User: The target is a DUF493 domain-containing protein with this sequence: MDLQQQNDKIIFPISFKLKIISIIYDTDKSAFDRFDNILDSRGINHSNWDSKPSSGGKYSSYRVDITVNDNETFQQLYADLGKVEGVKCVI

The starting 90-residue minibinder is: GKTTIRLKIKNLRVVLTREKGSDIWRVTIRDKKGNILIVALYKVDENGDVFQIYAYSPELEEFLEKLRKEVSIEDIAKIYDRIFDIIKNQ

Predicted complex (target, then binder):
């Protein structure tokens, strides 16, 4: 009765700012394009990419506003993003 | 049986759990007051690679505000590097 029960209260669609904490890729645009391809492949509406690099310059938070229509897409997105080289956490 | 590993990293408490024989690890991060900040599942594939398959935060915006207040982006990334190293060495 674990994470499935914690998701029982999510009513879809949900809109929120997705945050991808990762290494810093070559440019913000290359990072946005990489993650954008994943969002597009899942048919996920999204807008307003930005980034916030760490003060040490080693990591970044890449952020985007998304709308996810159902739990299956929600879970699949996190799995897809989690497999990207350099990604540490998706929130 | 169940494997449980507990870490204290700055003001965060991290608990990793795995049922014996499972290829899935549960990671729970709490603040010092015991409030859950994130729950995530990580799968270990047949090659030993670790990837996230689920995440939940009860208060997505509040969680990020707490992170910004208490830990940096570097700190979060280093916490996850440490978690992955632990999982790979099990």
């Amino acid at each position: 009765m674990d994470l499935q029960q914690q998701n029982d209260k999510i009513i879809f669609p949900i809109s929120f700012k997705l945050k991808i904490i990762s290494i810093i890729y070559d440019t913000d645009k290359s990072a946005f394009d990489r993650f954008d391809n994943i969002l597009d492949s899942r048919g996920i509406n999204h807008s307003n990419w930005d980034s916030k690099p760490s003060s040490g310059g080693k990591y970044s938070s890449y952020r985007v506003d998304i709308t996810v229509n159902d739990n299956e897409t929600f879970q699949q997105l996190y799995a897809d993003l989690g497999k990207v080289e350099g990604v540490k956490c998706v929130i | 049986g169940k494997t449980t590993i507990r870490l204290k990293i700055k003001n965060l408490r991290v608990v990793l759990t795995r049922e014996k024989g499972s290829d899935i690890w549960r990671v729970t991060i709490r603040d010092k007051k015991g409030n859950i900040l994130i729950v995530a599942l990580y799968k270990v594939d047949e090659n030993g690679d670790v990837f996230q398959i689920y995440a939940y935060s009860p208060e997505l915006e509040e969680f990020l505000e707490k992170l910004r207040k208490e830990v940096s982006i570097e700190d979060i990334a280093k916490i996850y590097d440490r978690i992955f190293d632990i999982i790979k060495n099990q």

Where is the site?

Model: It spans target strand residues, including K19, I21, Y59, R63 and K88 to I91, the helical stretch from F74 to K83, and the N-terminal region around Q5 and D8. All structures and outcomes here are computed, not measured. Each mutant is compared with the parent, the best design so far.

User: Which direction does predicted binding move with binder mutation A77→P?

Model: Downward, so the starting design stays. Neither has a reliable pose, but position 77 lies in the second helix, which proline probably disrupts.

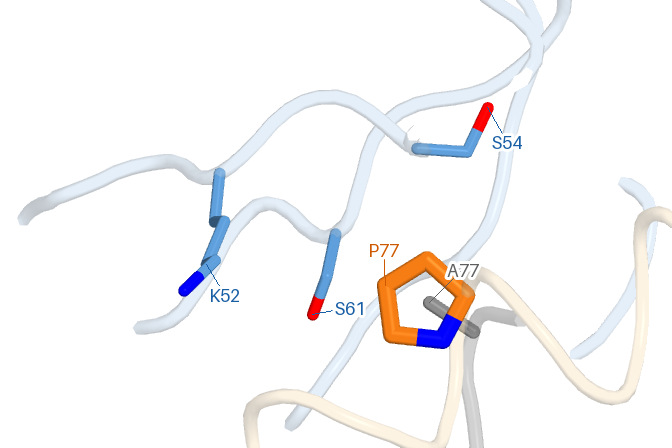
A77→P near target K52, S54 and S61, with the old binder overlaid on the new pose, the old side chain gray, the new orange and target residues blue. Here and below, any dashes link polar atoms that lie close in one sampled model; the description keeps to bonds found in a majority of the models.

User: Summarise the predicted effect of L64→F with E74→I.

Model: Reduced binding, so both are dropped. One enlarges a side chain in the first helix and the other removes a charge from the second. With docking still uncertain, contacts offer no explanation.

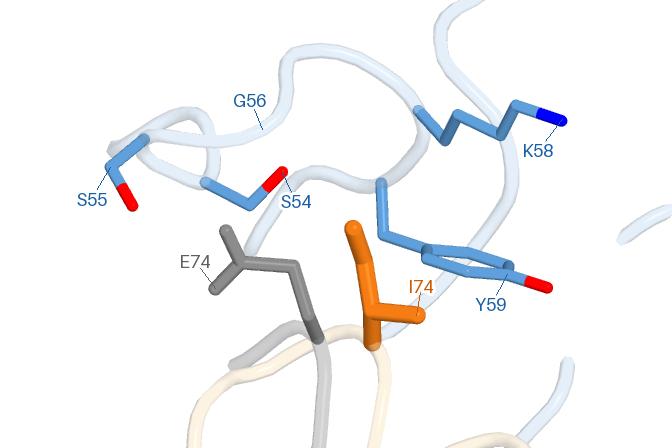
E74→I near target S54, G56 and Y59.

User: Is L67→A with Y80→H predicted to enhance affinity, reduce it or be neutral?

Model: Roughly neutral, and the parent stays. In the second helix, H80 lies against target K88 and C89 and hydrogen-bonds to the K88 backbone, without overall benefit. A67, in the first, makes no lasting contact.

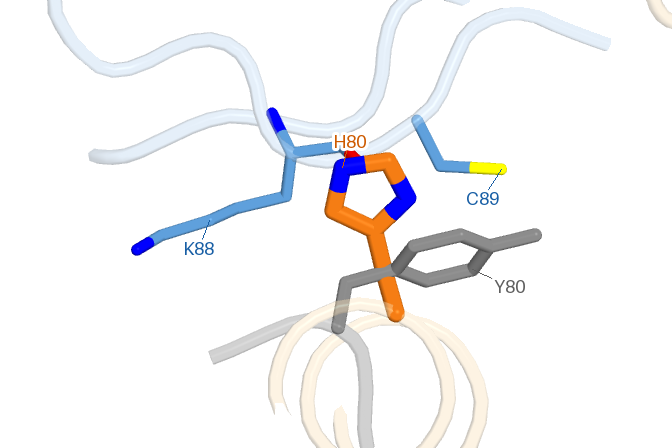
Y80→H with target K88 and C89.

User: Which is expected to bind more tightly, Y80→F or the parent?

Model: The mutant, by far, and it becomes the parent. Where the pose was uncertain, F80 now rests against target C89. Only a hydroxyl is removed, suggesting that this spot prefers a wholly nonpolar ring.

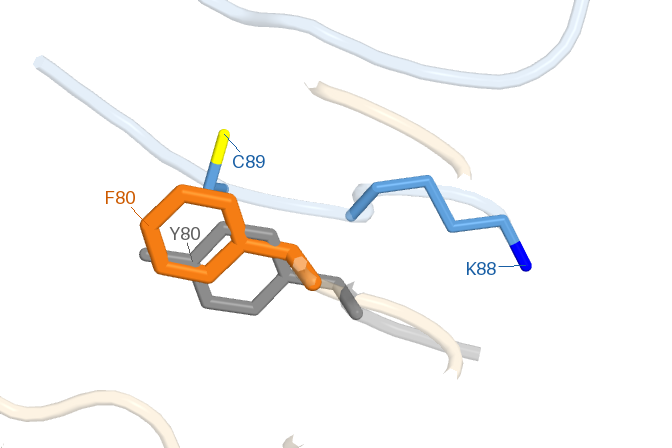
Y80→F with target K88 and C89.

User: Which way does predicted binding go with V39→I and L60→F?

Model: Upward, and both carry forward. In the first helix, L60 touched target F16 and I91, whereas F60 meets K19, I21 and I91. The broader ring may cover this greasy patch better. Strand position 39 has no consistent contact before or after, but neither mutation is tested alone.

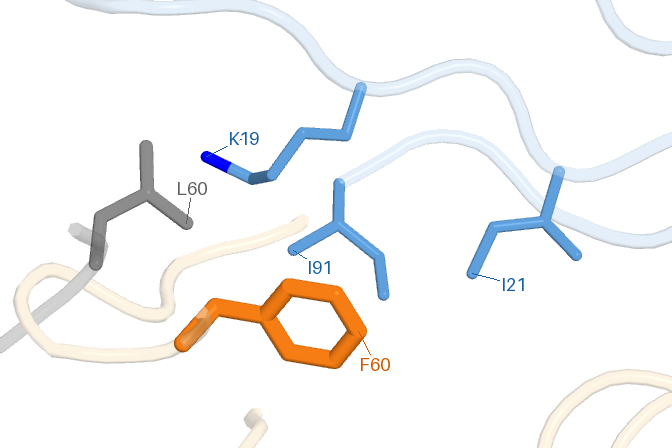
L60→F with target K19, I21 and I91, the old binder overlaid on the new pose.

User: What is the predicted consequence of E74→D with F84→R?

Model: Enhanced binding, making this the parent. In the second helix, the shorter D74 keeps its contact with target Y59 and adds a hydrogen bond to target S54. F84 had no stable partner, while R84 lies along target K88 and hydrogen-bonds to its backbone, despite their like charges. Binder Q52 also gains target Y78, and binder I73 loses target K52. Either mutation could contribute.

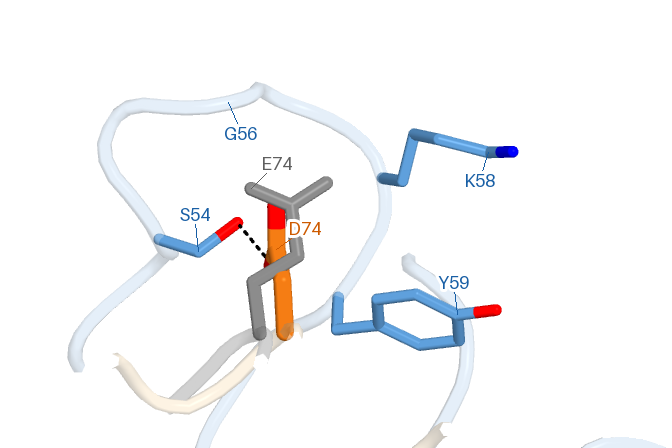
E74→D with target S54, G56 and Y59.

User: How would you classify L41→K for predicted affinity?

Model: Affinity-enhancing, so it is kept. On the fourth strand, leucine only grazed target M1 and L3. Lysine reaches target D8 and forms a salt bridge, the likely source of the gain. Binder F51 also picks up target K83.

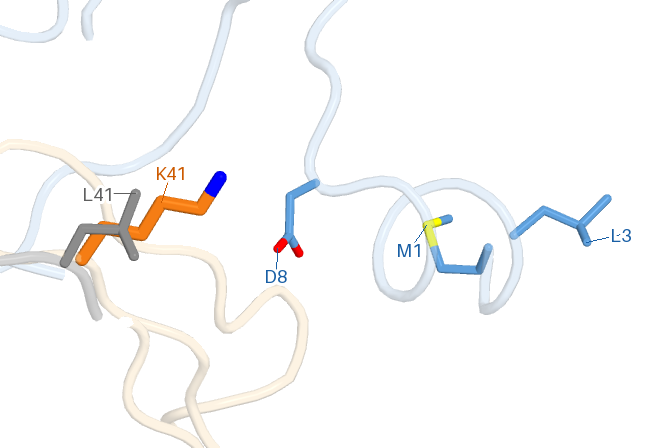
L41→K with target M1, L3 and D8.

User: Between R84→A and the parent, which has the tighter predicted binding?

Model: The parent, by a wide margin, so it stays. Alanine loses both the packing against target K88 and the hydrogen bond to its backbone. These apparently outweigh any repulsion between arginine and lysine.

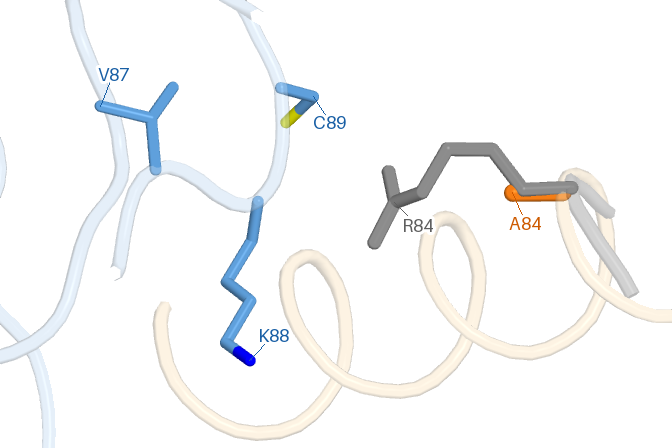
R84→A with target V87, K88 and C89.

User: Where does K8→E move predicted binding?

Model: Essentially nowhere, and the parent stays. Neither side chain at this first-strand position engages the target, which probably explains why reversing the charge matters little.

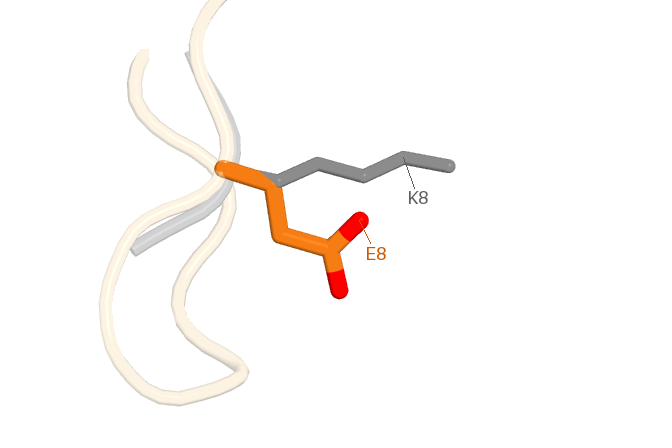
K8→E, with no target residue close enough to draw.

User: Summarise the prediction for L64→V with R68→T.

Model: Reduced binding, so neither is kept. Neither position holds a target contact before or after, leaving the drop unexplained. Both new residues are β-branched and might unsettle the first helix and the loop beyond it.

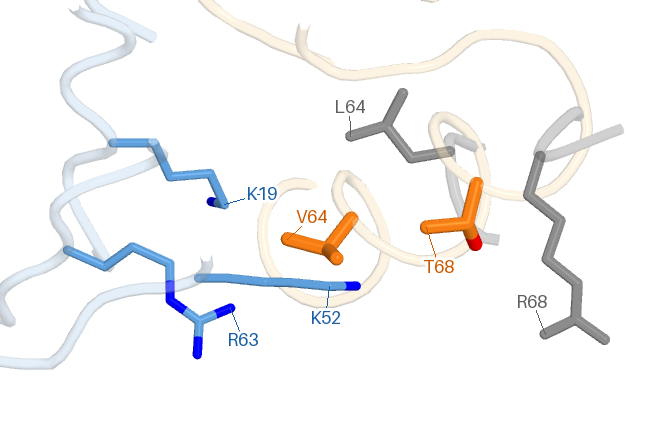
L64→V and R68→T near target K19, K52 and R63, the old binder overlaid on the new pose.

User: Is I38→T expected to be enhancing, reducing or neutral?

Model: Affinity-reducing, and it is dropped. From the fourth strand, isoleucine presses against target I91. The smaller, polar threonine gives that up, and binder F51 loses target K83. A hydrophobic partner for target I91 seems useful.

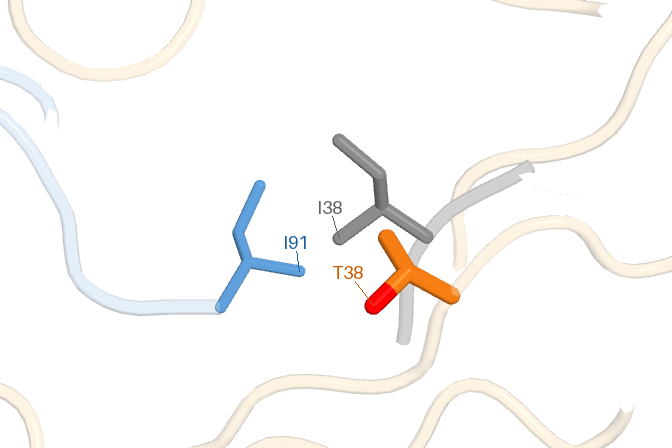
I38→T with target I91.

User: Compare F51→L plus I53→Y with the parent: which is predicted to bind better?

Model: Neither; they look equivalent, so the parent stays. On the fifth strand, position 51 still touches target K83 and position 53 still touches target Q75. Both seem to accept aliphatic or aromatic bulk, unless the effects cancel.

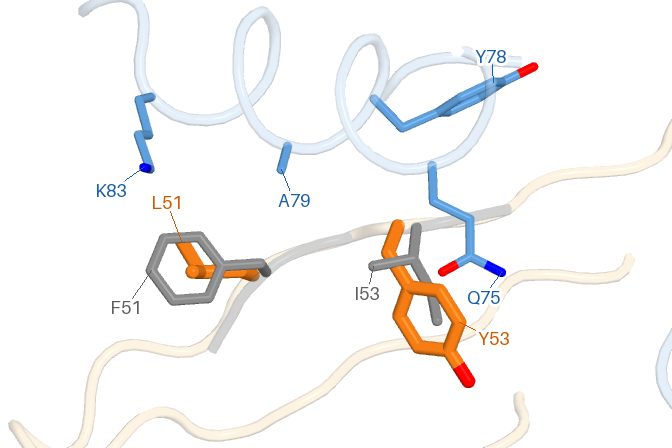
F51→L and I53→Y with target Q75, Y78, A79 and K83.

User: Which direction does predicted binding take with K41→R and I76→A?

Model: Sharply downward, so both are dropped. Arginine keeps the charge but loses the bridge to target D8. In the second helix, alanine loses isoleucine's light contact with target I21 and C89. The binder shifts: its F60 gains target F16, but its Q52, I53 and Y54 lose target Y78, Q75 and I10, respectively. The two mutations' effects cannot be separated.

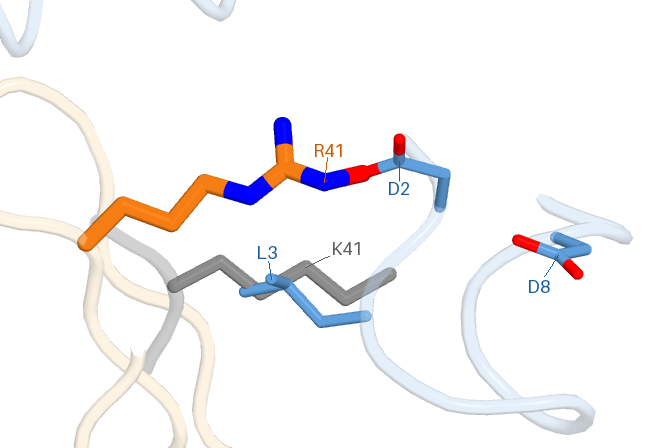
K41→R with target D2, L3 and D8.

User: What does I36→V do to predicted binding?

Model: It leaves it about unaltered, and the parent stays. This loop isoleucine only brushes target Q5, so valine's loss of that contact seems to cost little.

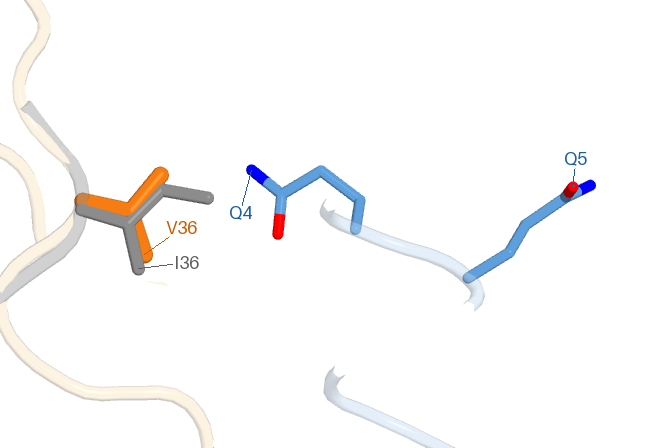
I36→V near target Q4 and Q5.

User: Classify the predicted effect of I76→Y.

Model: Strongly affinity-reducing, so it is dropped. Tyrosine loses the faint contacts with target I21 and C89. The bridge from binder K41 to target D8 also goes, as does binder Y54's contact with target I10. A bulky ring here may disturb how the binder sits.

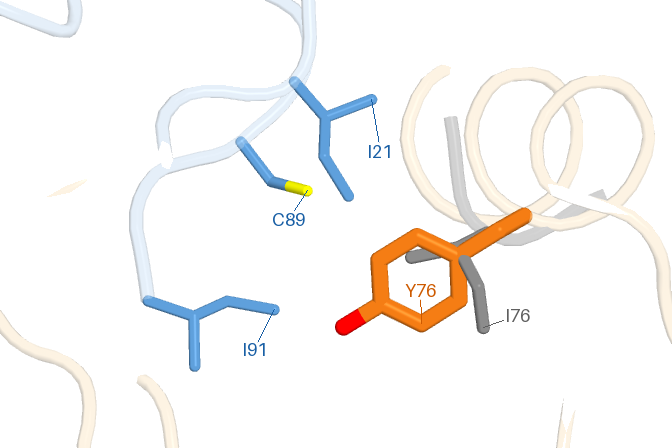
I76→Y with target I21, C89 and I91.

User: Which should bind more tightly in the model, E61→Y or the parent?

Model: The parent, by far, and it stays. From the first helix, glutamate lies against target K19 and pairs with target R63, while tyrosine merely skims target K17. The binder moves, gaining contacts from Y54 and A55 to target Y78 and from L64 to target K19. However, its F51 loses target K83, and its Q52 loses target Y78 and a backbone hydrogen bond with A79. This basic patch appears to want an acid.

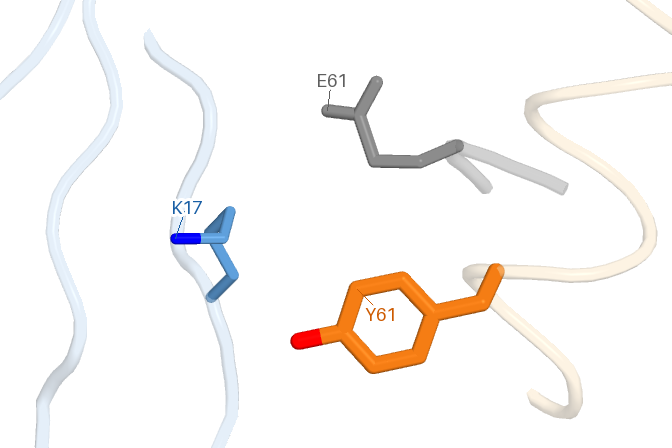
E61→Y near target K17, the old binder overlaid on the new pose.

User: How does predicted binding move with F51→D and Q52→Y?

Model: Steeply downward, so neither is kept. Aspartate loses target K83 despite its complementary charge. Y52 still hydrogen-bonds to the target V90 backbone, but packs against target G82 and C89 instead of Y78 and V90, and loses the backbone bond with A79. The pose changes, making some new contacts but breaking binder K41's bridge to target D8. Either mutation could be responsible.

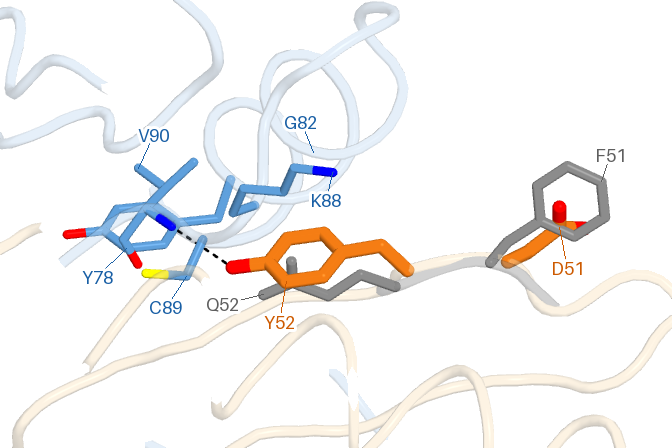
F51→D and Q52→Y with target Y78, G82, C89 and V90, the old binder overlaid on the new pose.

User: Summarise the expected consequence of K41→N with I76→Y.

Model: Greatly reduced binding, and the parent stays. Neutral N41 loses target D8. Y76 now rests on target I21, but the binder shifts and its I53, Y54 and F60 lose target Q75, I10 and I21, respectively. Since I76→Y alone is very unfavorable, asparagine's share is unclear.

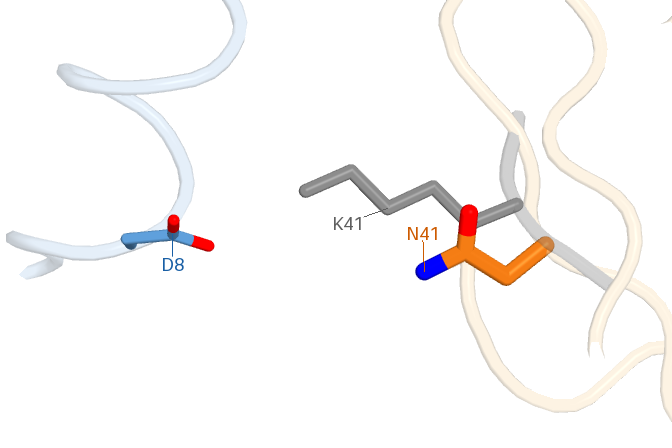
K41→N with target D8.

User: How does F80→Y classify in predicted affinity?

Model: Strongly affinity-reducing, so F80 stays. The ring still meets target C89, but binder R84 stops packing against target K88 and binder K41 loses its bridge to target D8. The restored hydroxyl seems hard to accommodate.

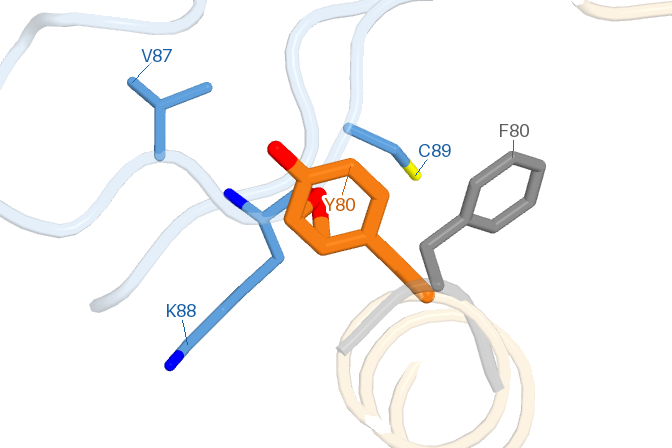
F80→Y with target V87, K88 and C89.

User: Which design is best overall?

Model: The one carrying V39→I, L41→K, L60→F, E74→D, Y80→F and F84→R. It has a confidently modelled interface and far better predicted binding than the start: GKTTIRLKIKNLRVVLTREKGSDIWRVTIRDKKGNILIIAKYKVDENGDVFQIYAYSPEFEEFLEKLRKEVSIDDIAKIFDRIRDIIKNQ

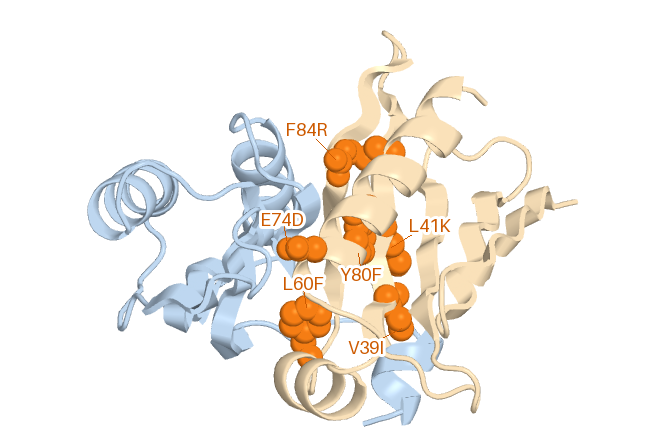
The final complex, with the target pale blue, the binder pale orange and side chains that differ from the start as orange spheres.

User: What does this target want from a binder?

Model: The predictions favor a nonpolar center, with binder F80 on target C89, binder I38 on target I91, and binder F60 across target K19, I21 and I91. Isoleucine suits position 76, though it makes little contact.

Around that center they favor matched polar groups: binder K41 and R26 for target D8, binder E61 for target R63, binder D74 for target S54, and binder D81 and R84 for target K88. Along the fifth strand, Q52 hydrogen-bonds to the backbone of target A79 and V90, with bulky neighbors at 51 and 53 and Y54 against target I10. R26, Y54 and D81 are never varied, so their roles rest on modelled contacts alone.

The predictions disfavor tyrosine at binder positions 61, 76 and 80, threonine at 38, alanine at 84 and proline at 77.